Student: The target is a TIGR01244 family phosphatase from Brevundimonas: MHEPKQLDFATFASGQLTPADVPLLQEHGFASLVNHRPEDEEIGQPASEAIRIAAETAGLRYVHLPVSGMPDAVAVQGTAEVLAALQPGEKVLMFCRSGMRSTAAWALARRSQGADPDTLREAAANAGYDLSRLPL

The starting antibody Fv, numbered sequentially along its heavy (HC) and light (LC) chains, is: VH: EVQLVQSGAEVKKPGASVKVSCKASGYTFTDYAMHWVRQAPGQGLEWIGGIAPANGRAFYRRKFQGRVTMTADTSTSTVYMELSSLRSEDTAVYYCARVHEYSYSSLDYWGQGTLVTVSS VL: DVQVTQSPSSLSASVGDRVTITCRSSQSDPRDYFDNPLSWYLHKPGKAPQLLIYEASIRASGVPDRFSGSGSGTDFTLTISSLQPEDFATYYCQQQYKLTLTFGQGTKVEIK

Structure prediction before any mutation:
């Protein structure tokens, strides 16, 4: 399983998950899972439906918000809605191929909620994601 | 420790088929796609196709479509590549290779290679 | 179909030289904005290929610091900062576009 990288108090990003990884997320206190990866990007990529079934079986909320390149308005709004729906103490894991597109979607969602751009870039960098090319 | 061990060299006549095996160990076989890459004498590396062992789905380079079949046996952790209607141009070393843990676009563990010689 | 072209096709260099190999792809993948599915391999006769760089710029485990990768979009570079005797081999770049992997034609690095 890819190690989740913390972006802020409630938000983590990672690379691709398998359905077998999902019960481990529940054990680590995650309440929500966001898949930012479009279907069929790579041979052997787990289907969103397989991950959804595993997430819902483990009691996690699941949303699929595919991002091909720059996150579009639909993906950013959907990500912002997931973040806004978190209860105090709840954590969300967001993933794509490497976690980079999830980190970009998180940053744009937080930006739409008024977060400072320099703070977002620093948090991403501390998690290992370079957002220097992302307009914030 | 990840290892990919391939079957031995083969000599074939034109028109025949060859089936090369690749036995995996040291990791969870169904978590990683396996690819096949060949190198003909004096030539570069050429991708043939790949297979996801978890569901048996394979995808082939168009050039090989209709002549190649890839299968996976999860009980023995073995991937097979069968190439039919062999021609002299199919003489090559054939490699199996596993995708990287963090990047499914790159191949981090390779088998030792299997020489297939097609001669009349 | 994606075409991947390396330059040069071969070069001669001495131990200690800085070596640069370029890779150009006929197509960029939309993921290349944030993800760079471009890899570099080293291949010696009689041995299996060895992954050097993945995601355009990340060194694979156990690969020495003298190897570095850079680039994005359609143009990529592998640099060997100080060539060692064990480094002369053939080098390949490889791109993924959709479900297809495509290798460059290779660059043979020979010792002077």
């Amino acid at each position: 399983m890819h190690e989740p990288k913390q972006l802020d108090f409630a938000t983590f990003a990672s690379g691709q998950l398998t359905p077998a990884d999902v019960p481990l997320l529940q054990e680590h206190g995650f309440a929500s899972l966001v898949n930012h990866r479009p279907e069929d990007e790579e041979i052997g990529q787990p289907a969103s439906e397989a991950i959804r079934i595993a997430a819902e079986t483990a009691g996690l909320r699941y949303v699929h918000l595919p991002v091909s390149g720059m996150p579009d308005a639909v993906a950013v709004q959907g990500t912002a809605e997931v973040l806004a729906a978190l209860q105090p103490g709840e954590k969300v894991l967001m993933f794509c191929r490497s976690g980079m597109r999830s980190t970009a979607a998180w940053a744009l969602a937080r930006r739409s909620q008024g977060a400072d751009p320099d703070t977002l870039r620093e948090a991403a960098a501390n998690a290992g994601y370079d957002l220097s090319r992302l307009p914030l | 420790e990840v290892q990919l061990v391939q079957s031995g060299a083969e000599v074939k006549k034109p028109g025949a088929s060859v089936k090369v095996s690749c036995k995996a160990s040291g990791y969870t076989f169904t978590d990683y796609a396996m690819h096949w890459v060949r190198q003909a004498p004096g030539q570069g590396l050429e991708w043939i196709g790949g297979i996801a062992p978890a569901n048996g789905r394979a995808f082939y380079r168009r050039k090989f479509q209709g002549r190649v079949t890839m299968t996976a046996d999860t009980s023995t952790s073995t991937v097979y590549m069968e190439l039919s209607s062999l021609r002299s141009e199919d003489t090559a070393v054939y490699y199996c290779a596993r995708v990287h843990e963090y990047s499914y676009s790159s191949l981090d563990y390779w088998g030792q290679g299997t020489l297939v010689t097609v001669s009349s | 179909d994606v075409q991947v072209t390396q330059s040069p096709s071969s070069l001669s260099a001495s131990v200690g030289d800085r070596v640069t190999i370029t890779c150009r792809s006929s197509q960029s993948d939309p993921r290349d904005y944030f993800d760079n599915p471009l890899s570099w391999y080293l291949h010696k006769p009689g041995k299996a290929p060895q992954l050097l760089i993945y995601e355009a710029s990340i060194r694979a485990s156990g690969v020495p610091d003298r190897f570095s990768g850079s680039g994005s979009g359609t143009d990529f570079t592998l640099t060997i900062s100080s060539l060692q005797p064990e480094d002369f081999a053939t080098y390949y770049c490889q791109q993924q576009y959709k479900l297809t992997l495509t290798f460059g034609q290779g660059t043979k690095v020979e010792i002077k």

Tutor: All structures and binding effects here are computed, not measured.

Student: LC D35 hydrogen-bonds to target S98 and forms a salt bridge with target R101. Which direction does binding move with LC D35T?

Tutor: Downward, in the prediction, so the start remains our reference, the best design so far. No reliable pose emerges, but neutral threonine cannot keep a salt bridge.

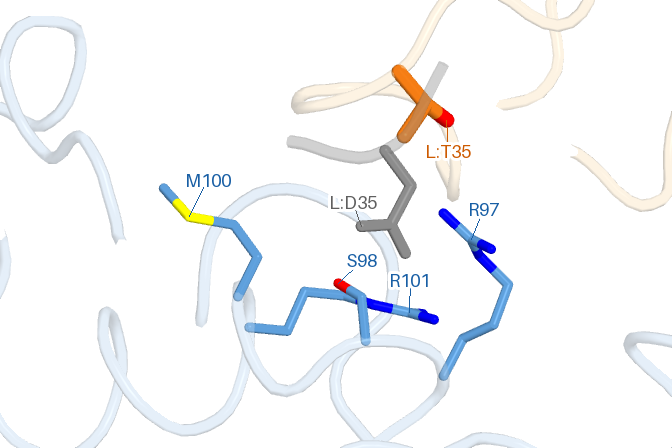
LC D35T near target R97, S98, M100 and R101, with the old side chain gray, the new one orange and target residues blue. Dashes in these pictures mark polar contacts in a single prediction; the discussion ignores those that don't recur across predictions.

Student: HC Y104 rests against target E42 and G44. In what direction, if any, would HC Y104G move binding?

Tutor: Upward, as modelled, making this the reference. The glycine backbone hydrogen-bonds to target E42, although HC S105 loses its bond to target R97. Added flexibility may help the loop settle.

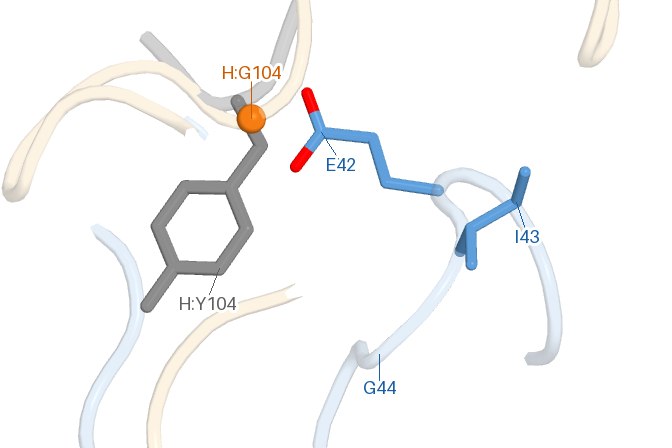
HC Y104G near target E42, I43 and G44.

Student: HC A33 lies against target I43. Would you expect HC A33W to destabilise the complex?

Tutor: Yes, severe destabilisation is predicted. The pose is uncertain, but tryptophan probably overfills a space suited to a methyl group.

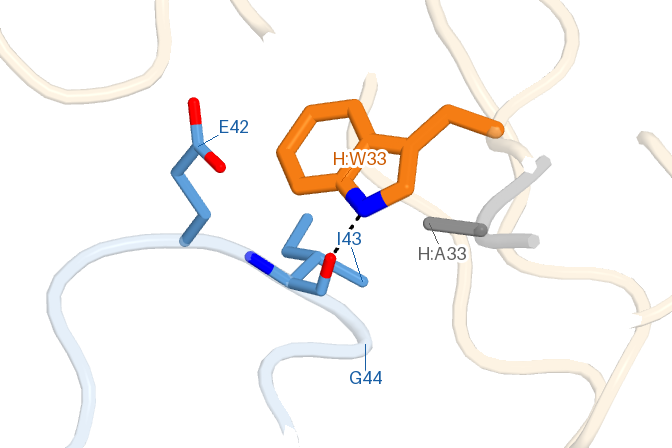
HC A33W near target E42, I43 and G44.

Student: Suppose HC G104E replaces the glycine bonded to target E42. What happens to binding?

Tutor: It is expected to weaken greatly, with no dependable pose. Glutamate may restrict the backbone and repel target E42.

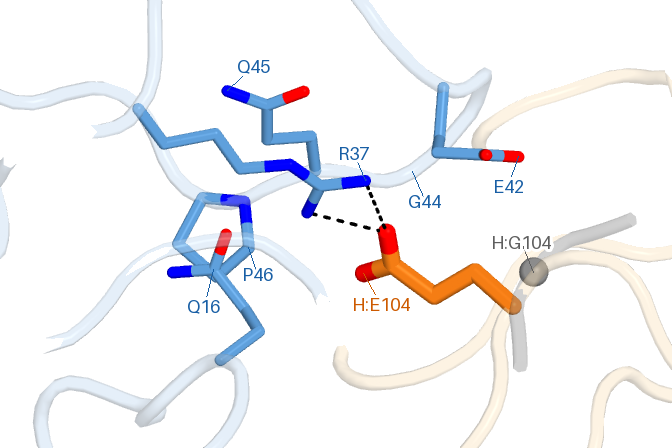
HC G104E near target R37, E42, G44 and Q45.

Student: LC Y33 contacts target G69, M70 and R133, hydrogen-bonding with that arginine. Which way does binding go with LC Y33E?

Tutor: Downward, by prediction. Glutamate only grazes target G69 and M70, and LC R31 loses a backbone bond to target G69. The aromatic ring probably covers this patch better.

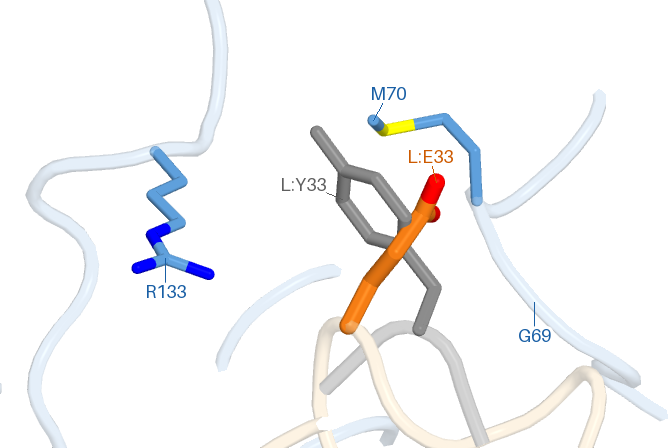
LC Y33E near target G69, M70 and R133.

Student: LC K98 only brushes target E41. Would LC K98G move binding at all?

Tutor: Yes, predicted binding rises, and this becomes the reference. Glycine also just brushes target E41, and LC R31 loses its backbone bond to target G69, so the contacts don't explain the gain.

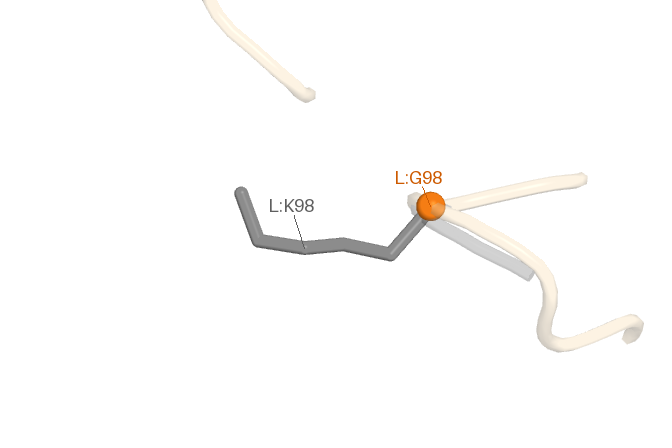
LC K98G, with no target residue close enough to draw.

Student: LC D35 now pairs with target R97 and still bonds to target S98. Would LC D35L destabilise the complex?

Tutor: Yes, greatly, in the prediction, leaving no trustworthy pose. Leucine, like threonine, lacks the negative charge this arginine-rich spot seems to need.

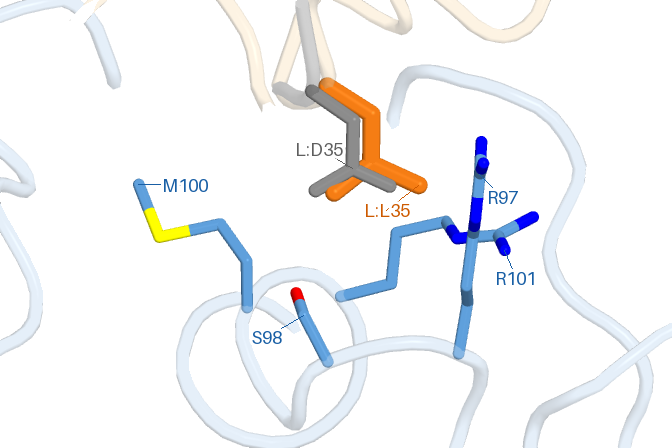
LC D35L near target R97, S98, M100 and R101.

Student: HC G104 now makes only faint contact with target E42. Suppose this round introduces HC G104K. What happens?

Tutor: Computed binding falls sharply, and the pose is unresolved. Both charges fare badly here, suggesting that the cost lies in losing glycine.

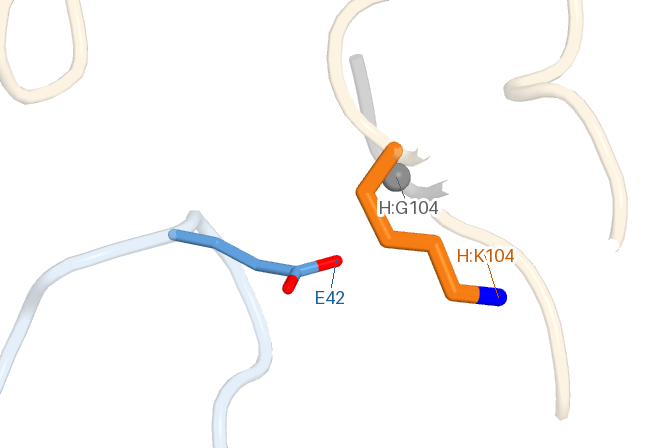
HC G104K near target E42.

Student: LC P37 skims target R97. Which direction does binding take with LC P37D?

Tutor: Downward, as modelled. Aspartate forms a salt bridge with target R97, and LC R31 gains one with target E41. However, the aspartate also sits near target E42, and repulsion or the loss of proline's rigidity may outweigh those gains.

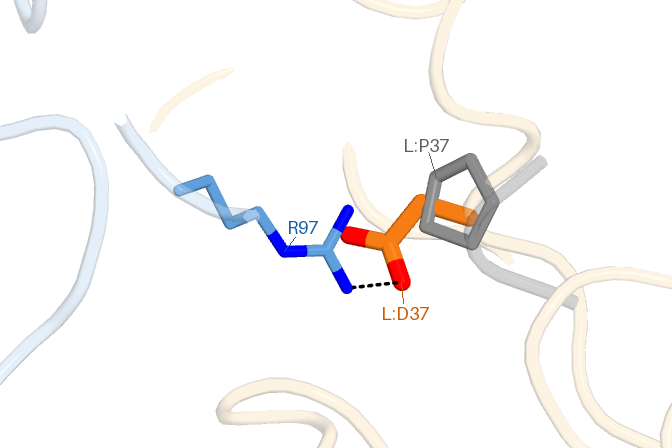
LC P37D near target R97.

Student: Back at the glycine grazing target E42, in what direction, if any, would HC G104N move binding?

Tutor: Far downward, by prediction, again without a reliable pose. Asparagine is neutral, which strengthens the inference that glycine's flexibility or small size matters.

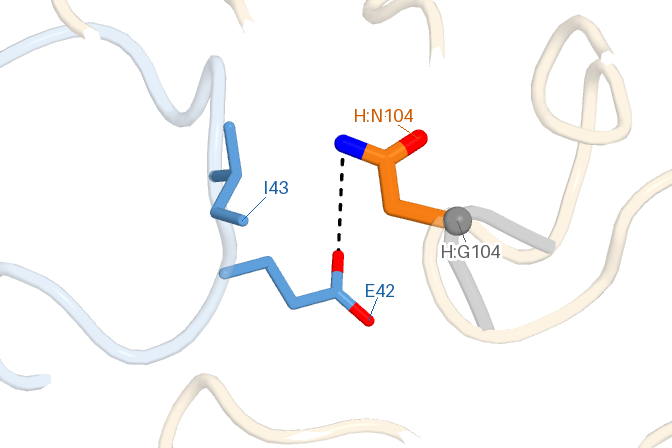
HC G104N near target E42 and I43.

Student: HC R57 forms a salt bridge with target D40. Would you expect HC R57N to destabilise the complex?

Tutor: Yes, the modelled complex is less stable. Asparagine merely brushes target I43, so the lost charge pair is the likely cause.

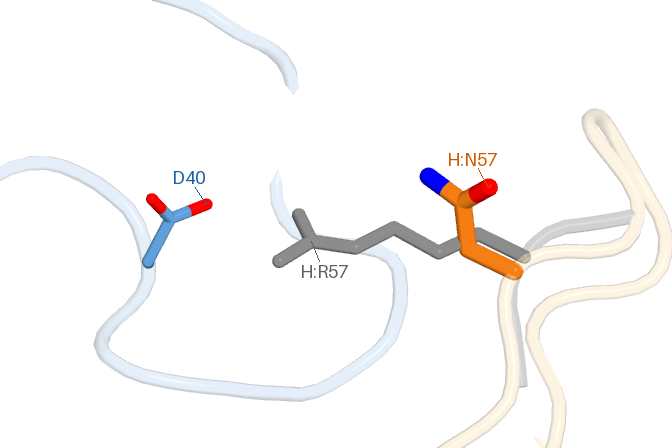
HC R57N near target D40.

Student: LC R31 leans on target E41 and S68. What would happen to binding with LC R31H?

Tutor: It is predicted to weaken greatly. Histidine stays against target E41 and gains a backbone hydrogen bond to target R101, but leaves target S68. Arginine's reach or charge may matter, though these contacts hardly explain so large a drop.

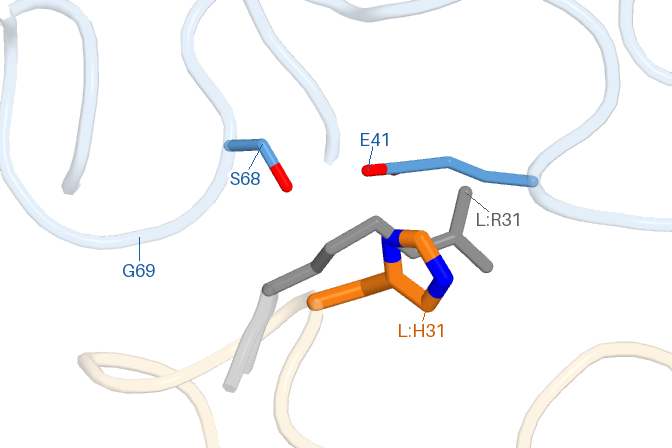
LC R31H near target E41, S68 and G69.

Student: HC S105 lightly touches target R97. Which way does binding move with HC S105H?

Tutor: Downward, as computed. Histidine touches that arginine just as lightly, and LC R31 regains its backbone bond to target G69. The contacts offer no clear reason.

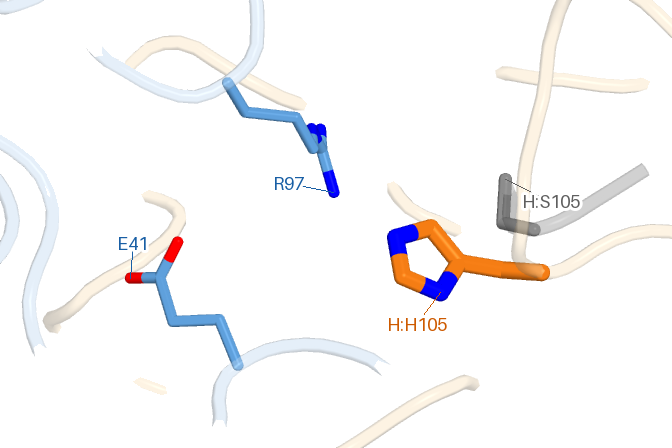
HC S105H near target E41 and R97.

Student: LC Y33 still covers target G69, M70 and R133, with hydrogen bonds to the arginine. Where, if anywhere, would LC Y33W take binding?

Tutor: Steeply downward in the prediction, with no settled pose. An aromatic ring alone seems insufficient. Given the glutamate result, tyrosine's particular shape and hydroxyl probably suit this patch.

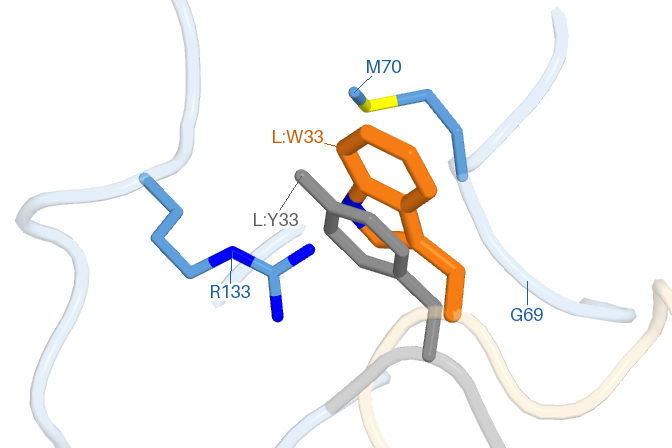
LC Y33W near target G69, M70 and R133.

Student: HC H35 has marginal contact with target I43. Would HC H35Y destabilise the complex?

Tutor: Yes, a large loss is predicted. Tyrosine only skims target E42 and I43. HC E101 gains contact with target H2, but LC Q96 loses its hydrogen bond to the backbone of target E41. The larger ring may disturb its neighbours.

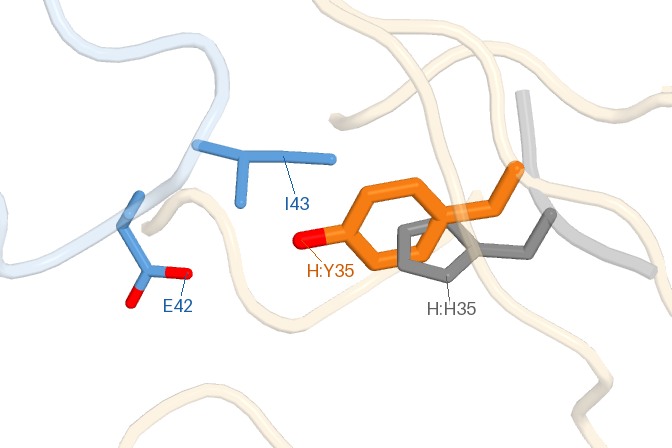
HC H35Y near target E42 and I43.

Student: Suppose LC P37Y replaces the proline skimming target R97. What happens to binding?

Tutor: It is expected to weaken greatly. Tyrosine lies against target R97 and hydrogen-bonds to it, but LC Y33 loses its packing against target R133. Both replacements here add contacts yet fare worse, suggesting that proline holds the loop in shape.

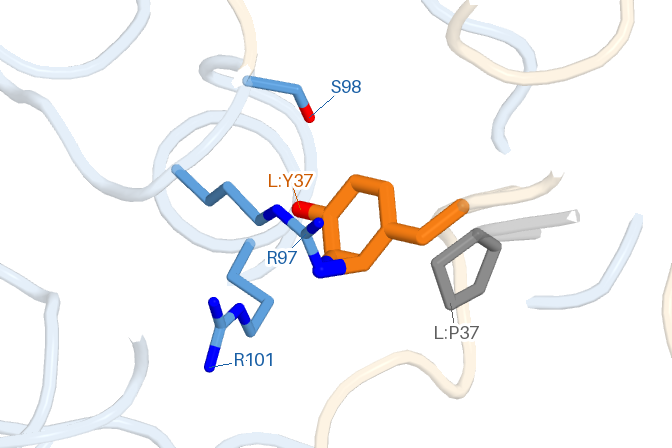
LC P37Y near target R97, S98 and R101.

Student: LC D32 has no consistent contact with the target. Which direction does binding move with LC D32L?

Tutor: Strongly upward, as predicted, giving a new reference. Leucine nestles against target E41 and R97. The LC R31 backbone gains bonds to target G69 and R101, while LC F34 loses its packing with that glycine. Leucine probably covers the side-chain carbons of its charged neighbours while removing an acid near target E41.

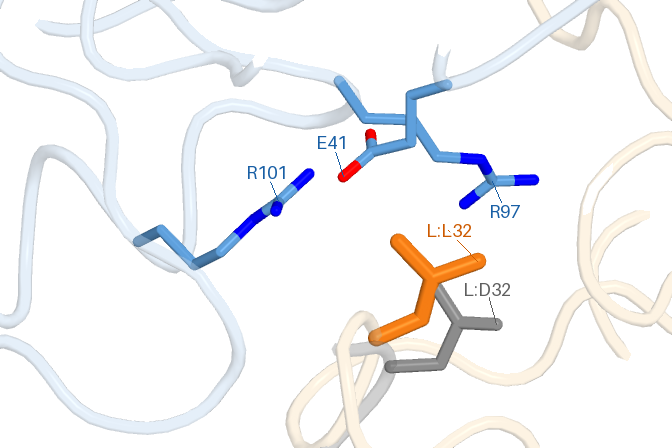
LC D32L near target E41, R97 and R101.

Student: Which design ranks best overall?

Tutor: The one carrying HC Y104G + LC K98G + LC D32L. It has a confidently modelled interface and is predicted to bind far better than the start. Its sequence is: VH: EVQLVQSGAEVKKPGASVKVSCKASGYTFTDYAMHWVRQAPGQGLEWIGGIAPANGRAFYRRKFQGRVTMTADTSTSTVYMELSSLRSEDTAVYYCARVHEYSGSSLDYWGQGTLVTVSS VL: DVQVTQSPSSLSASVGDRVTITCRSSQSDPRLYFDNPLSWYLHKPGKAPQLLIYEASIRASGVPDRFSGSGSGTDFTLTISSLQPEDFATYYCQQQYGLTLTFGQGTKVEIK

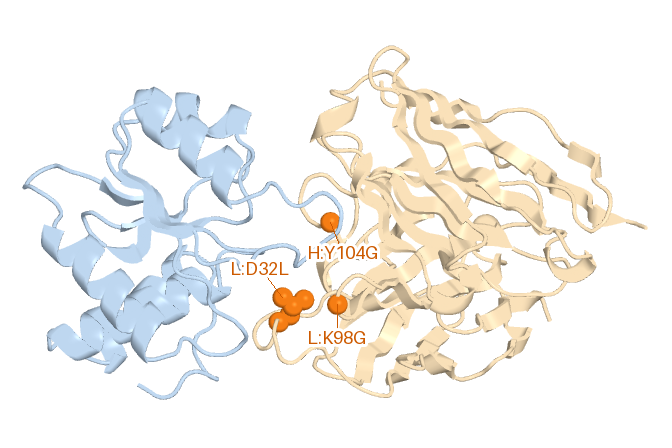
The final complex, with the target pale blue, the binder pale orange and side chains that differ from the start as orange spheres.

Student: So what does this target want from a binder?

Tutor: The predictions favor acids at LC D35 and LC E55 to pair with target R97, and a base at HC R57 for target D40. They favor tyrosine at LC 33 against target G69, M70 and R133, and leucine at LC 32 against target E41 and R97. LC F34 covers a nonpolar patch of target M70, M100, A104 and L134, while HC F59, LC L99 and the small HC A33 surround target I43. The roles of LC E55, LC F34, LC L99 and HC F59 rest on modelled contacts alone, since no round varies them.

The predictions also favor glycine at HC 104 and LC 98, proline at LC 37 and arginine at LC 31. They argue against extra bulk at HC 33, HC 35 or HC 105, against removing the charges at LC 35 or HC 57, and against trading a residue that may shape a loop for an extra contact.